# Mutating a nanobody against a Caldithrix response regulator

The target is a response regulator from Caldithrix sp., or possibly one domain of it.

Target sequence: MSTHKVLIVEDDDAFLPLIKLALRDFDFDIDVANGGNSALGKISENEYELVISDYRLPEVHGLDILKAAKQRNQECKAVLITAANADMLNTELENINLLGFIQKPLSPMELRRLVSIAF

Starting nanobody (both chains are numbered sequentially): EVQLVESGGGLVQAGGSLRLSCAASGFIFSINSLYWYRQAPGKEREWVAAIDSDGFILYADSVKGRFTISRDNSKNTVYLQMNSLKPEDTAVYYCNVGALRPRLFFQNYWGQGTQVTVSS

Structure prediction before any mutation:
């Protein structure tokens, strides 16, 4: 059974239970970071195949976390979670393998759909 | 444009039942997941139930065993059958879809809501 290492970056534990529920049927080994500095620390010690992160974090922008994860593992995929509407998103994503964005509040089936594309 | 219109709310005694309906348009209903959320006065909007395009279903623990979500793709309608209602189920109930926008962006769309009031 192939296990995939996943990092969830969330500065407020509000969505973590829904993320875990959405992913329960995948064979994932999940690490959780409660902020940007914690996430960068975990990335320095581990290679991740998937990062699910808030787009905006108080210490570090979510994109910088994804770029760091890709530097450790070029095949690392990403999902970004944002409060913003689609028409307010104006970001160039050259250095990440983005699966997609999910607008808050997180709905578990959309996360499952994006993750299932890669896994 | 995405439109969601809830109906079926009302006043009911504790232990009673209600069936909510949500008529949907402006997106391809059959390939999207549909959700029920609720919001009690002074509280955050909370997730209640979900059903995906394949019929996979999830419930919040607080309603599991009492509520049943279902869908009818021929009518573009999602339902919430609510049995064994309790006063703590009193809330505005919202229908929701996370519809795909360009660049793989799932954006939330909401109905106006329907009031459910459960009296003791």

Every structure and binding effect here is a computer prediction, not a measurement.

## Mutant 1

Q: Is predicted binding gained or reduced with phenylalanine in place of the binder's Asp52?

A: Greatly reduced, relative to the parent, meaning the best design so far. Asp52, in CDR2, rests against the target's Met109. Phenylalanine might seem a natural partner for methionine, yet no reliable complex emerges; perhaps the ring is too bulky.

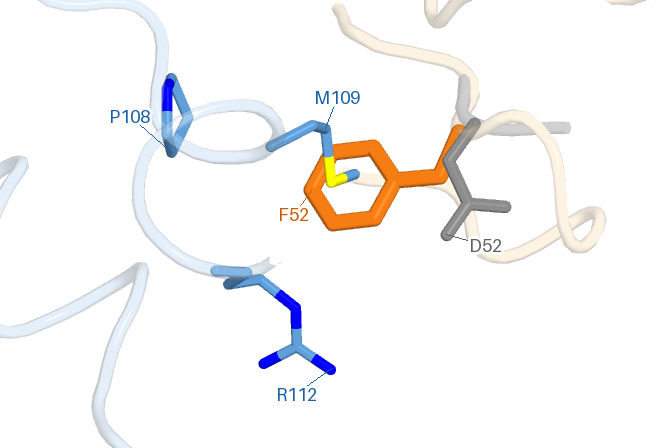
Phenylalanine replacing Asp52, overlaid on the parent's pose near Pro108, Met109 and Arg112, with the old side chain gray, the new orange and target residues blue. The close-ups each come from a single predicted structure, whose polar contacts are dashed; the text goes by what most predictions agree on, which may be fewer bonds.

## Mutant 2

Q: True or false: with tryptophan in place of Tyr35, the binder is predicted to bind about as well as the parent?

A: False; it is predicted to bind worse. Tyr35, in CDR1, lies against target residues Ser107 to Glu110, hydrogen-bonding to Glu110 and the Met109 backbone. Tryptophan bonds to Ser107 instead. The binder's Ser33 picks up Glu110, but its Tyr37, Trp47 and Phe56 lose contacts, suggesting that the larger ring unsettles the interface.

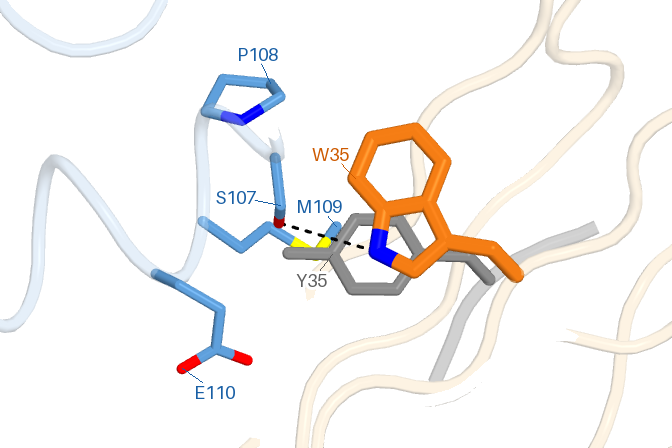
Tryptophan replacing Tyr35, beside target Ser107, Pro108, Met109 and Glu110.

## Mutant 3

Q: Would you judge that phenylalanine in place of Tyr35 makes a better or a worse binder?

A: A much worse one, by prediction, with no trustworthy pose. Only the hydroxyl is removed, so polar bonding near the target's Glu110 probably matters more than the ring.

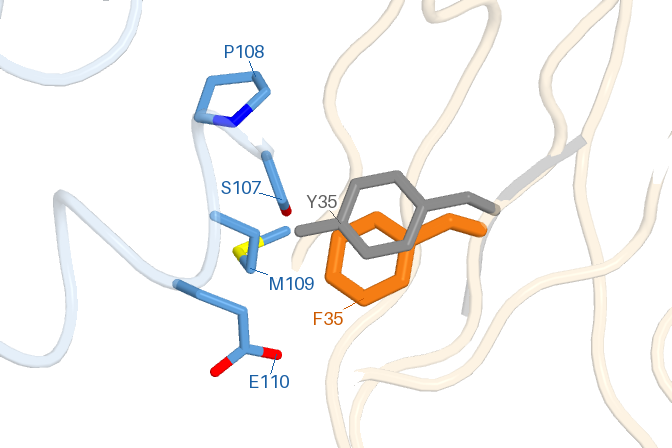
Phenylalanine replacing Tyr35, beside target Ser107, Pro108, Met109 and Glu110.

## Mutant 4

Q: Could arginine in place of Asp52 cost the binder some grip?

A: Yes, the modelled grip loosens sharply, and the pose is again uncertain. Arginine might repel the target's Arg112, but since neutral phenylalanine also fares badly, excess size or losing aspartate itself is a likelier shared cause.

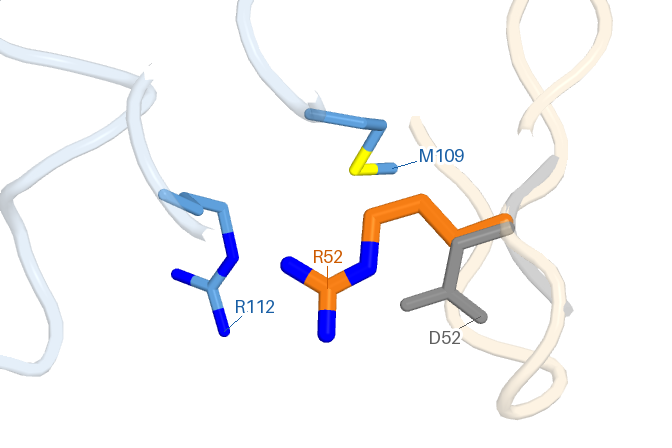
Arginine replacing Asp52, overlaid on the parent's pose near target Met109 and Arg112.

## Mutant 5

Q: Is alanine in place of Gly98 harmful or helpful to the complex?

A: Helpful, the prediction says, and this mutant becomes the parent. Gly98, in CDR3, only grazes the target's Glu110, whereas alanine packs against it. The methyl plausibly fills a gap and steadies the loop, although the binder's Tyr37 loses its hydrogen bond to target Ser107.

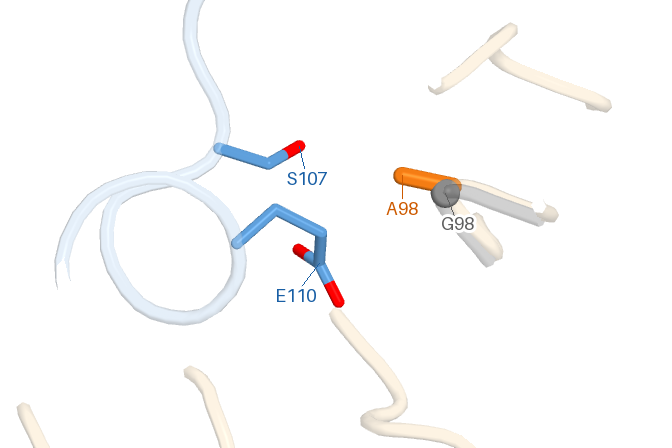
Alanine replacing Gly98, beside target Ser107 and Glu110.

## Mutant 6

Q: Is binding gained or reduced with aspartate in place of Ser33, asparagine in place of Leu58 and tyrosine in place of Phe106?

A: Reduced, as computed. Asp33 adds a salt bridge to the target's Arg113 but sits near the like-charged Glu110. Asn58 largely gives up leucine's packing on target Leu21 and Met109, while Tyr106 keeps phenylalanine's contacts. No single mutation can be blamed.

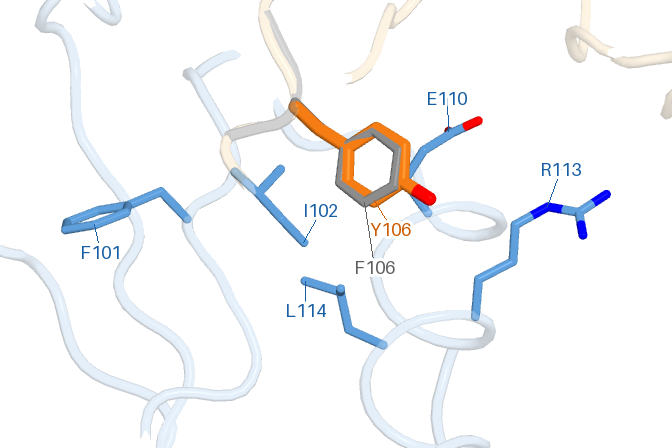
Tyrosine replacing Phe106, among target Phe101, Ile102, Glu110, Arg113 and Leu114.

## Mutant 7

Q: True or false: tyrosine in place of Ser33 leaves binding about equal to the parent's?

A: False; predicted binding is far worse. Ser33, in CDR1, touches the target's Met109. Tyrosine also reaches Glu110 and hydrogen-bonds to Arg113, but the binder's Tyr35 and Tyr37 lose hydrogen bonds to the target backbone. The ring seems to win contacts by displacing its neighbors.

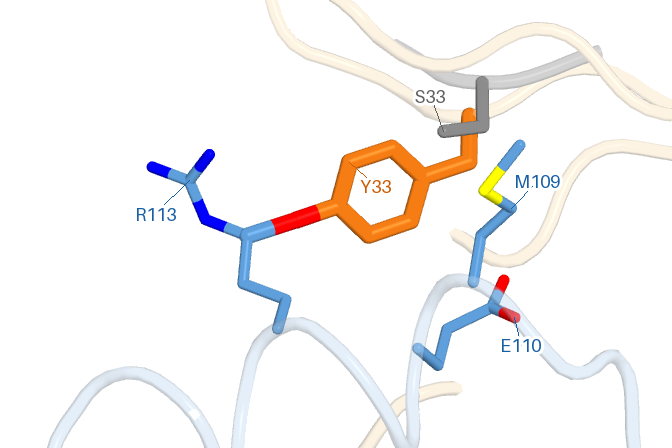
Tyrosine replacing Ser33, beside target Met109, Glu110 and Arg113.

## Mutant 8

Q: Could you assess whether lysine in place of Tyr35 gives a better or a worse binder?

A: A better one, by prediction, and it is the new parent. Lysine gives up tyrosine's contacts with target Pro108 and Met109 but forms a salt bridge with Glu110. The binder's Tyr37 shifts its backbone bonding from target Leu106 to Pro105 and Ser107. Together with the earlier substitutions here, this suggests the position needs a polar partner for Glu110.

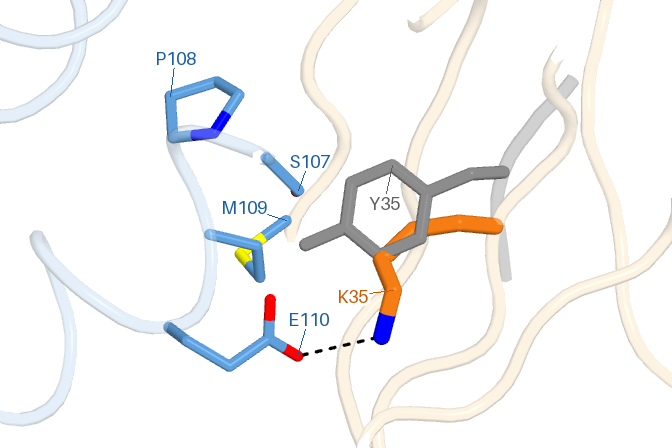
Lysine replacing Tyr35, beside target Ser107, Pro108, Met109 and Glu110.

## Mutant 9

Q: Could tryptophan in place of Ser33, tyrosine in place of Phe105 and aspartate in place of Phe106 cost the binder some grip?

A: Yes, the predicted grip weakens drastically, leaving no dependable pose. In the parent, Ser33 scarcely meets the target, while CDR3's Phe105 nestles among target residues including Ala86, Leu89 and Phe101, and Phe106 lies against Glu110 and Leu114. Crowding at 33, a buried hydroxyl at 105 or charge repulsion at 106 could each contribute.

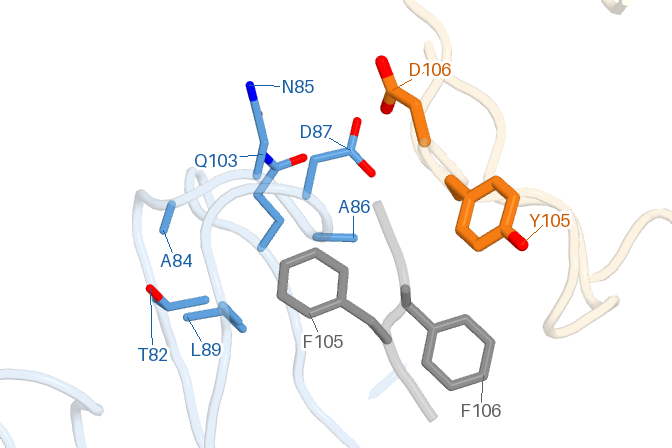
Tyrosine and aspartate replacing Phe105 and Phe106, overlaid on the parent's pose near target Thr82, Asn85, Ala86, Leu89 and Gln103.

## Mutant 10

Q: Is it harmful or helpful to put valine in place of Arg101, arginine in place of Pro102 and isoleucine in place of Leu104?

A: Helpful in the model, so all three CDR3 mutations pass into the parent. Val101 retains the contact with target Ala86. Where proline had no lasting contact, Arg102 meets target Leu89 and forms a salt bridge with Glu94. Ile104 keeps the backbone bond to target Phe101 and adds packing on it and Leu89. Both charge pairing and nonpolar packing may help; their shares are unknown.

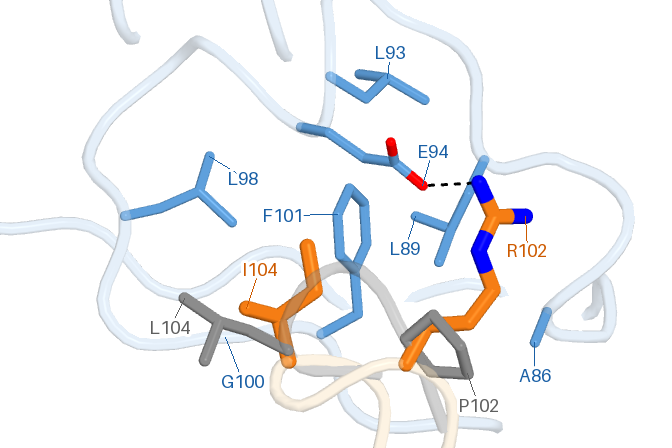
Isoleucine and arginine replacing Leu104 and Pro102, near target Leu89, Glu94 and Phe101.

## Mutant 11

Q: Is binding gained or reduced with glutamate in place of Phe56?

A: Neither; predicted binding is about unchanged, and the parent stays. Phe56, in CDR2, lies against the target's Met109 and Arg112. Glutamate trades that packing for a salt bridge with Arg112 but approaches the negative Asp25, so gains and losses may cancel.

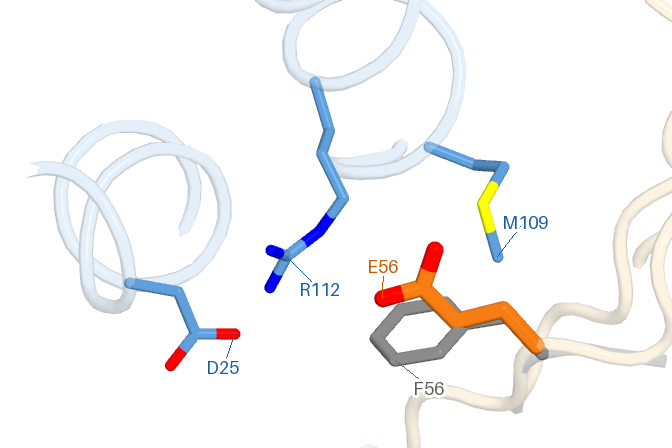
Glutamate replacing Phe56, near target Asp25, Met109 and Arg112.

## Mutant 12

Q: True or false: with serine in place of Asn108, mutant and parent bind about equally?

A: False; the mutant is expected to bind worse. Asn108, in CDR3, hydrogen-bonds through its side chain to the backbone of target Gln103, Lys104 and Pro105. Serine, apparently too short, keeps only the bond from its own backbone to Gln103.

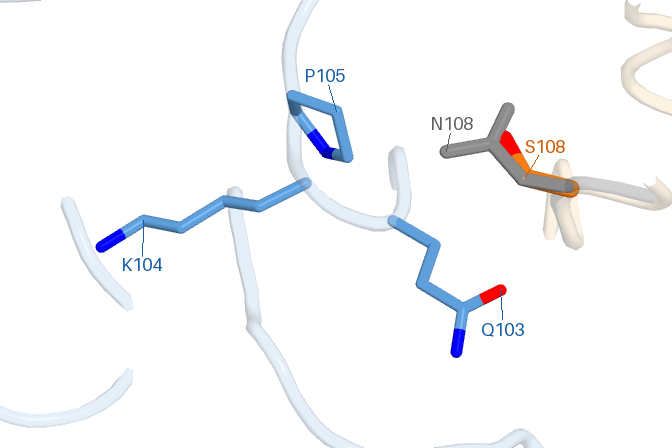
Serine replacing Asn108, beside target Gln103, Lys104 and Pro105.

## Mutant 13

Q: Would proline in place of Val101, valine in place of Phe106 and leucine in place of Asn108 make a better or a worse binder?

A: A far worse one, as modelled. Pro101 loses the target's Ala86. Val106 loses packing on target Ile102, Glu110 and Leu114, and the backbone bond to Gln103. Leu108 touches Gln103 without asparagine's hydrogen bonds. Any of these losses could matter.

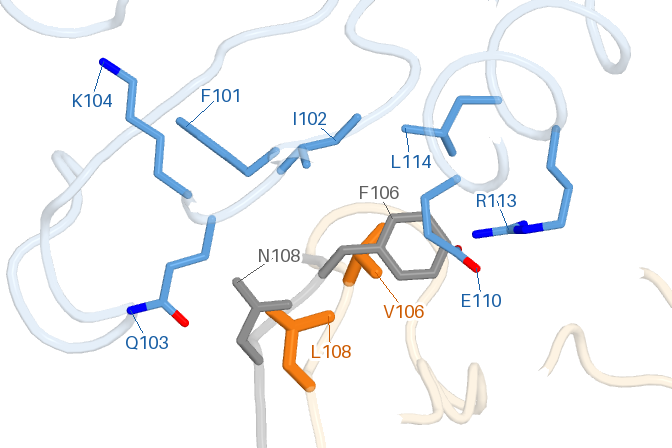
Valine and leucine replacing Phe106 and Asn108, near target Phe101, Ile102, Gln103, Lys104, Glu110 and Leu114.

## Mutant 14

Q: Could glutamate in place of Gln107 cost the binder some grip?

A: Yes, the computed grip loosens. Both residues hydrogen-bond from CDR3 to the backbone of target Ala86, but glutamate loses the packing on Asn85. Partly burying a charge without a countercharge may also be costly.

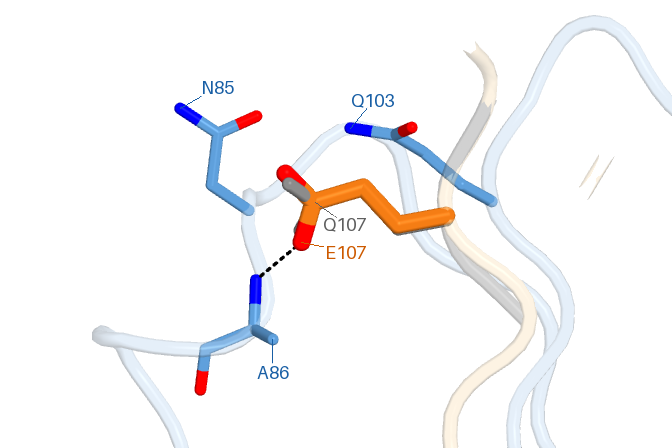
Glutamate replacing Gln107, beside target Asn85, Ala86 and Gln103.

## Mutant 15

Q: Is asparagine in place of Leu58, on its own, harmful or helpful?

A: Very harmful, by prediction, and no credible pose is found. Leu58, in CDR2, covers the target's Pro108 and Met109, a nonpolar patch that a polar amide presumably suits poorly.

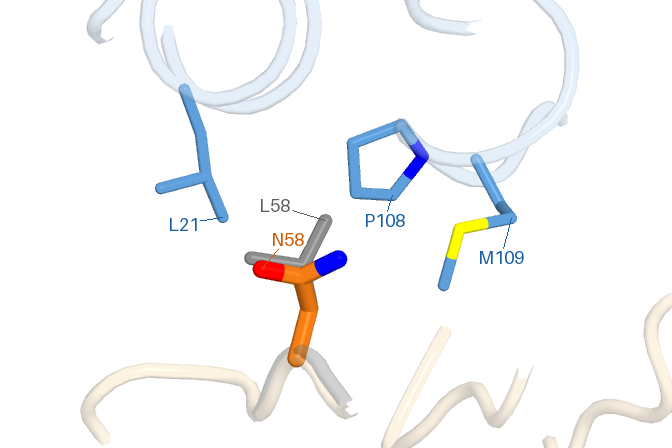
Asparagine replacing Leu58, overlaid on the parent's pose near target Leu21, Pro108 and Met109.

## Mutant 16

Q: Is binding gained or reduced with serine in place of Ala98, tryptophan in place of Phe105 and glutamate in place of Asn108?

A: Predicted binding is greatly reduced. Ser98 still touches target Glu110, but Trp105 loses Met88, Leu89 and Gln103, and Glu108 loses asparagine's hydrogen bonds. The binder's Tyr37 also loses its bonds to the target backbone. The damage cannot be assigned to one mutation.

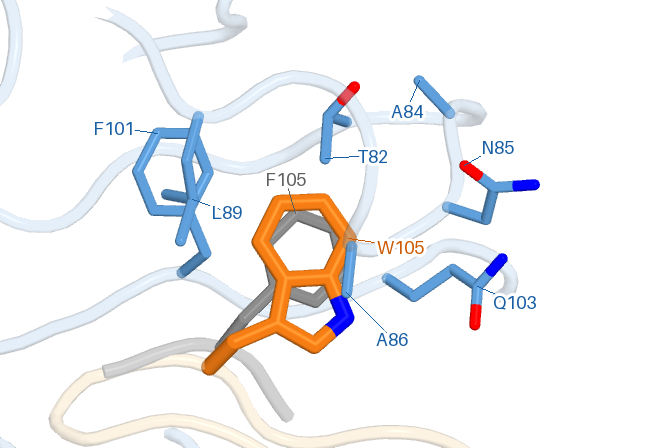
Tryptophan replacing Phe105, among target Thr82, Ala84, Asn85, Ala86, Leu89, Phe101 and Gln103.

## What the target wants

The best design is mutant 10, carrying Lys35, Ala98, Val101, Arg102 and Ile104. It is predicted to bind far better than the starting nanobody, with a confidently modelled interface.

Final sequence: EVQLVESGGGLVQAGGSLRLSCAASGFIFSINSLKWYRQAPGKEREWVAAIDSDGFILYADSVKGRFTISRDNSKNTVYLQMNSLKPEDTAVYYCNVAALVRRIFFQNYWGQGTQVTVSS

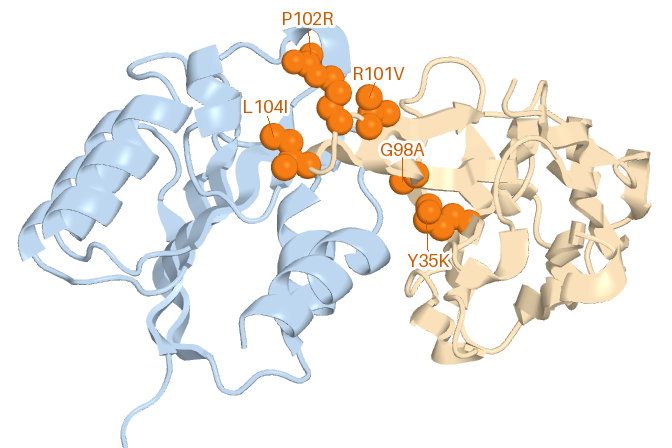
The final complex, with the target pale blue, the binder pale orange and the side chains that differ from the start as orange spheres.

The predictions favor a CDR3 that pairs backbone to backbone with the target's strand at Phe101 and Gln103. Binder Ile104, Phe105 and Phe106 supply nonpolar packing there, although they were varied only alongside other mutations. Neutral amides are favored at binder positions 107 and 108.

They also favor lysine at 35 and alanine at 98, both facing target Glu110, and leucine at 58 over target Pro108 and Met109. Arg102, facing target Glu94, belongs to a beneficial set of mutations. Framework Tyr37, Trp47 and Trp110, never varied, complete the interface, and position 56 accepts phenylalanine or glutamate.

The predictions disfavor bulky residues at binder positions 33 and 52, phenylalanine or tryptophan at 35, asparagine at 58, glutamate at 107 and serine at 108.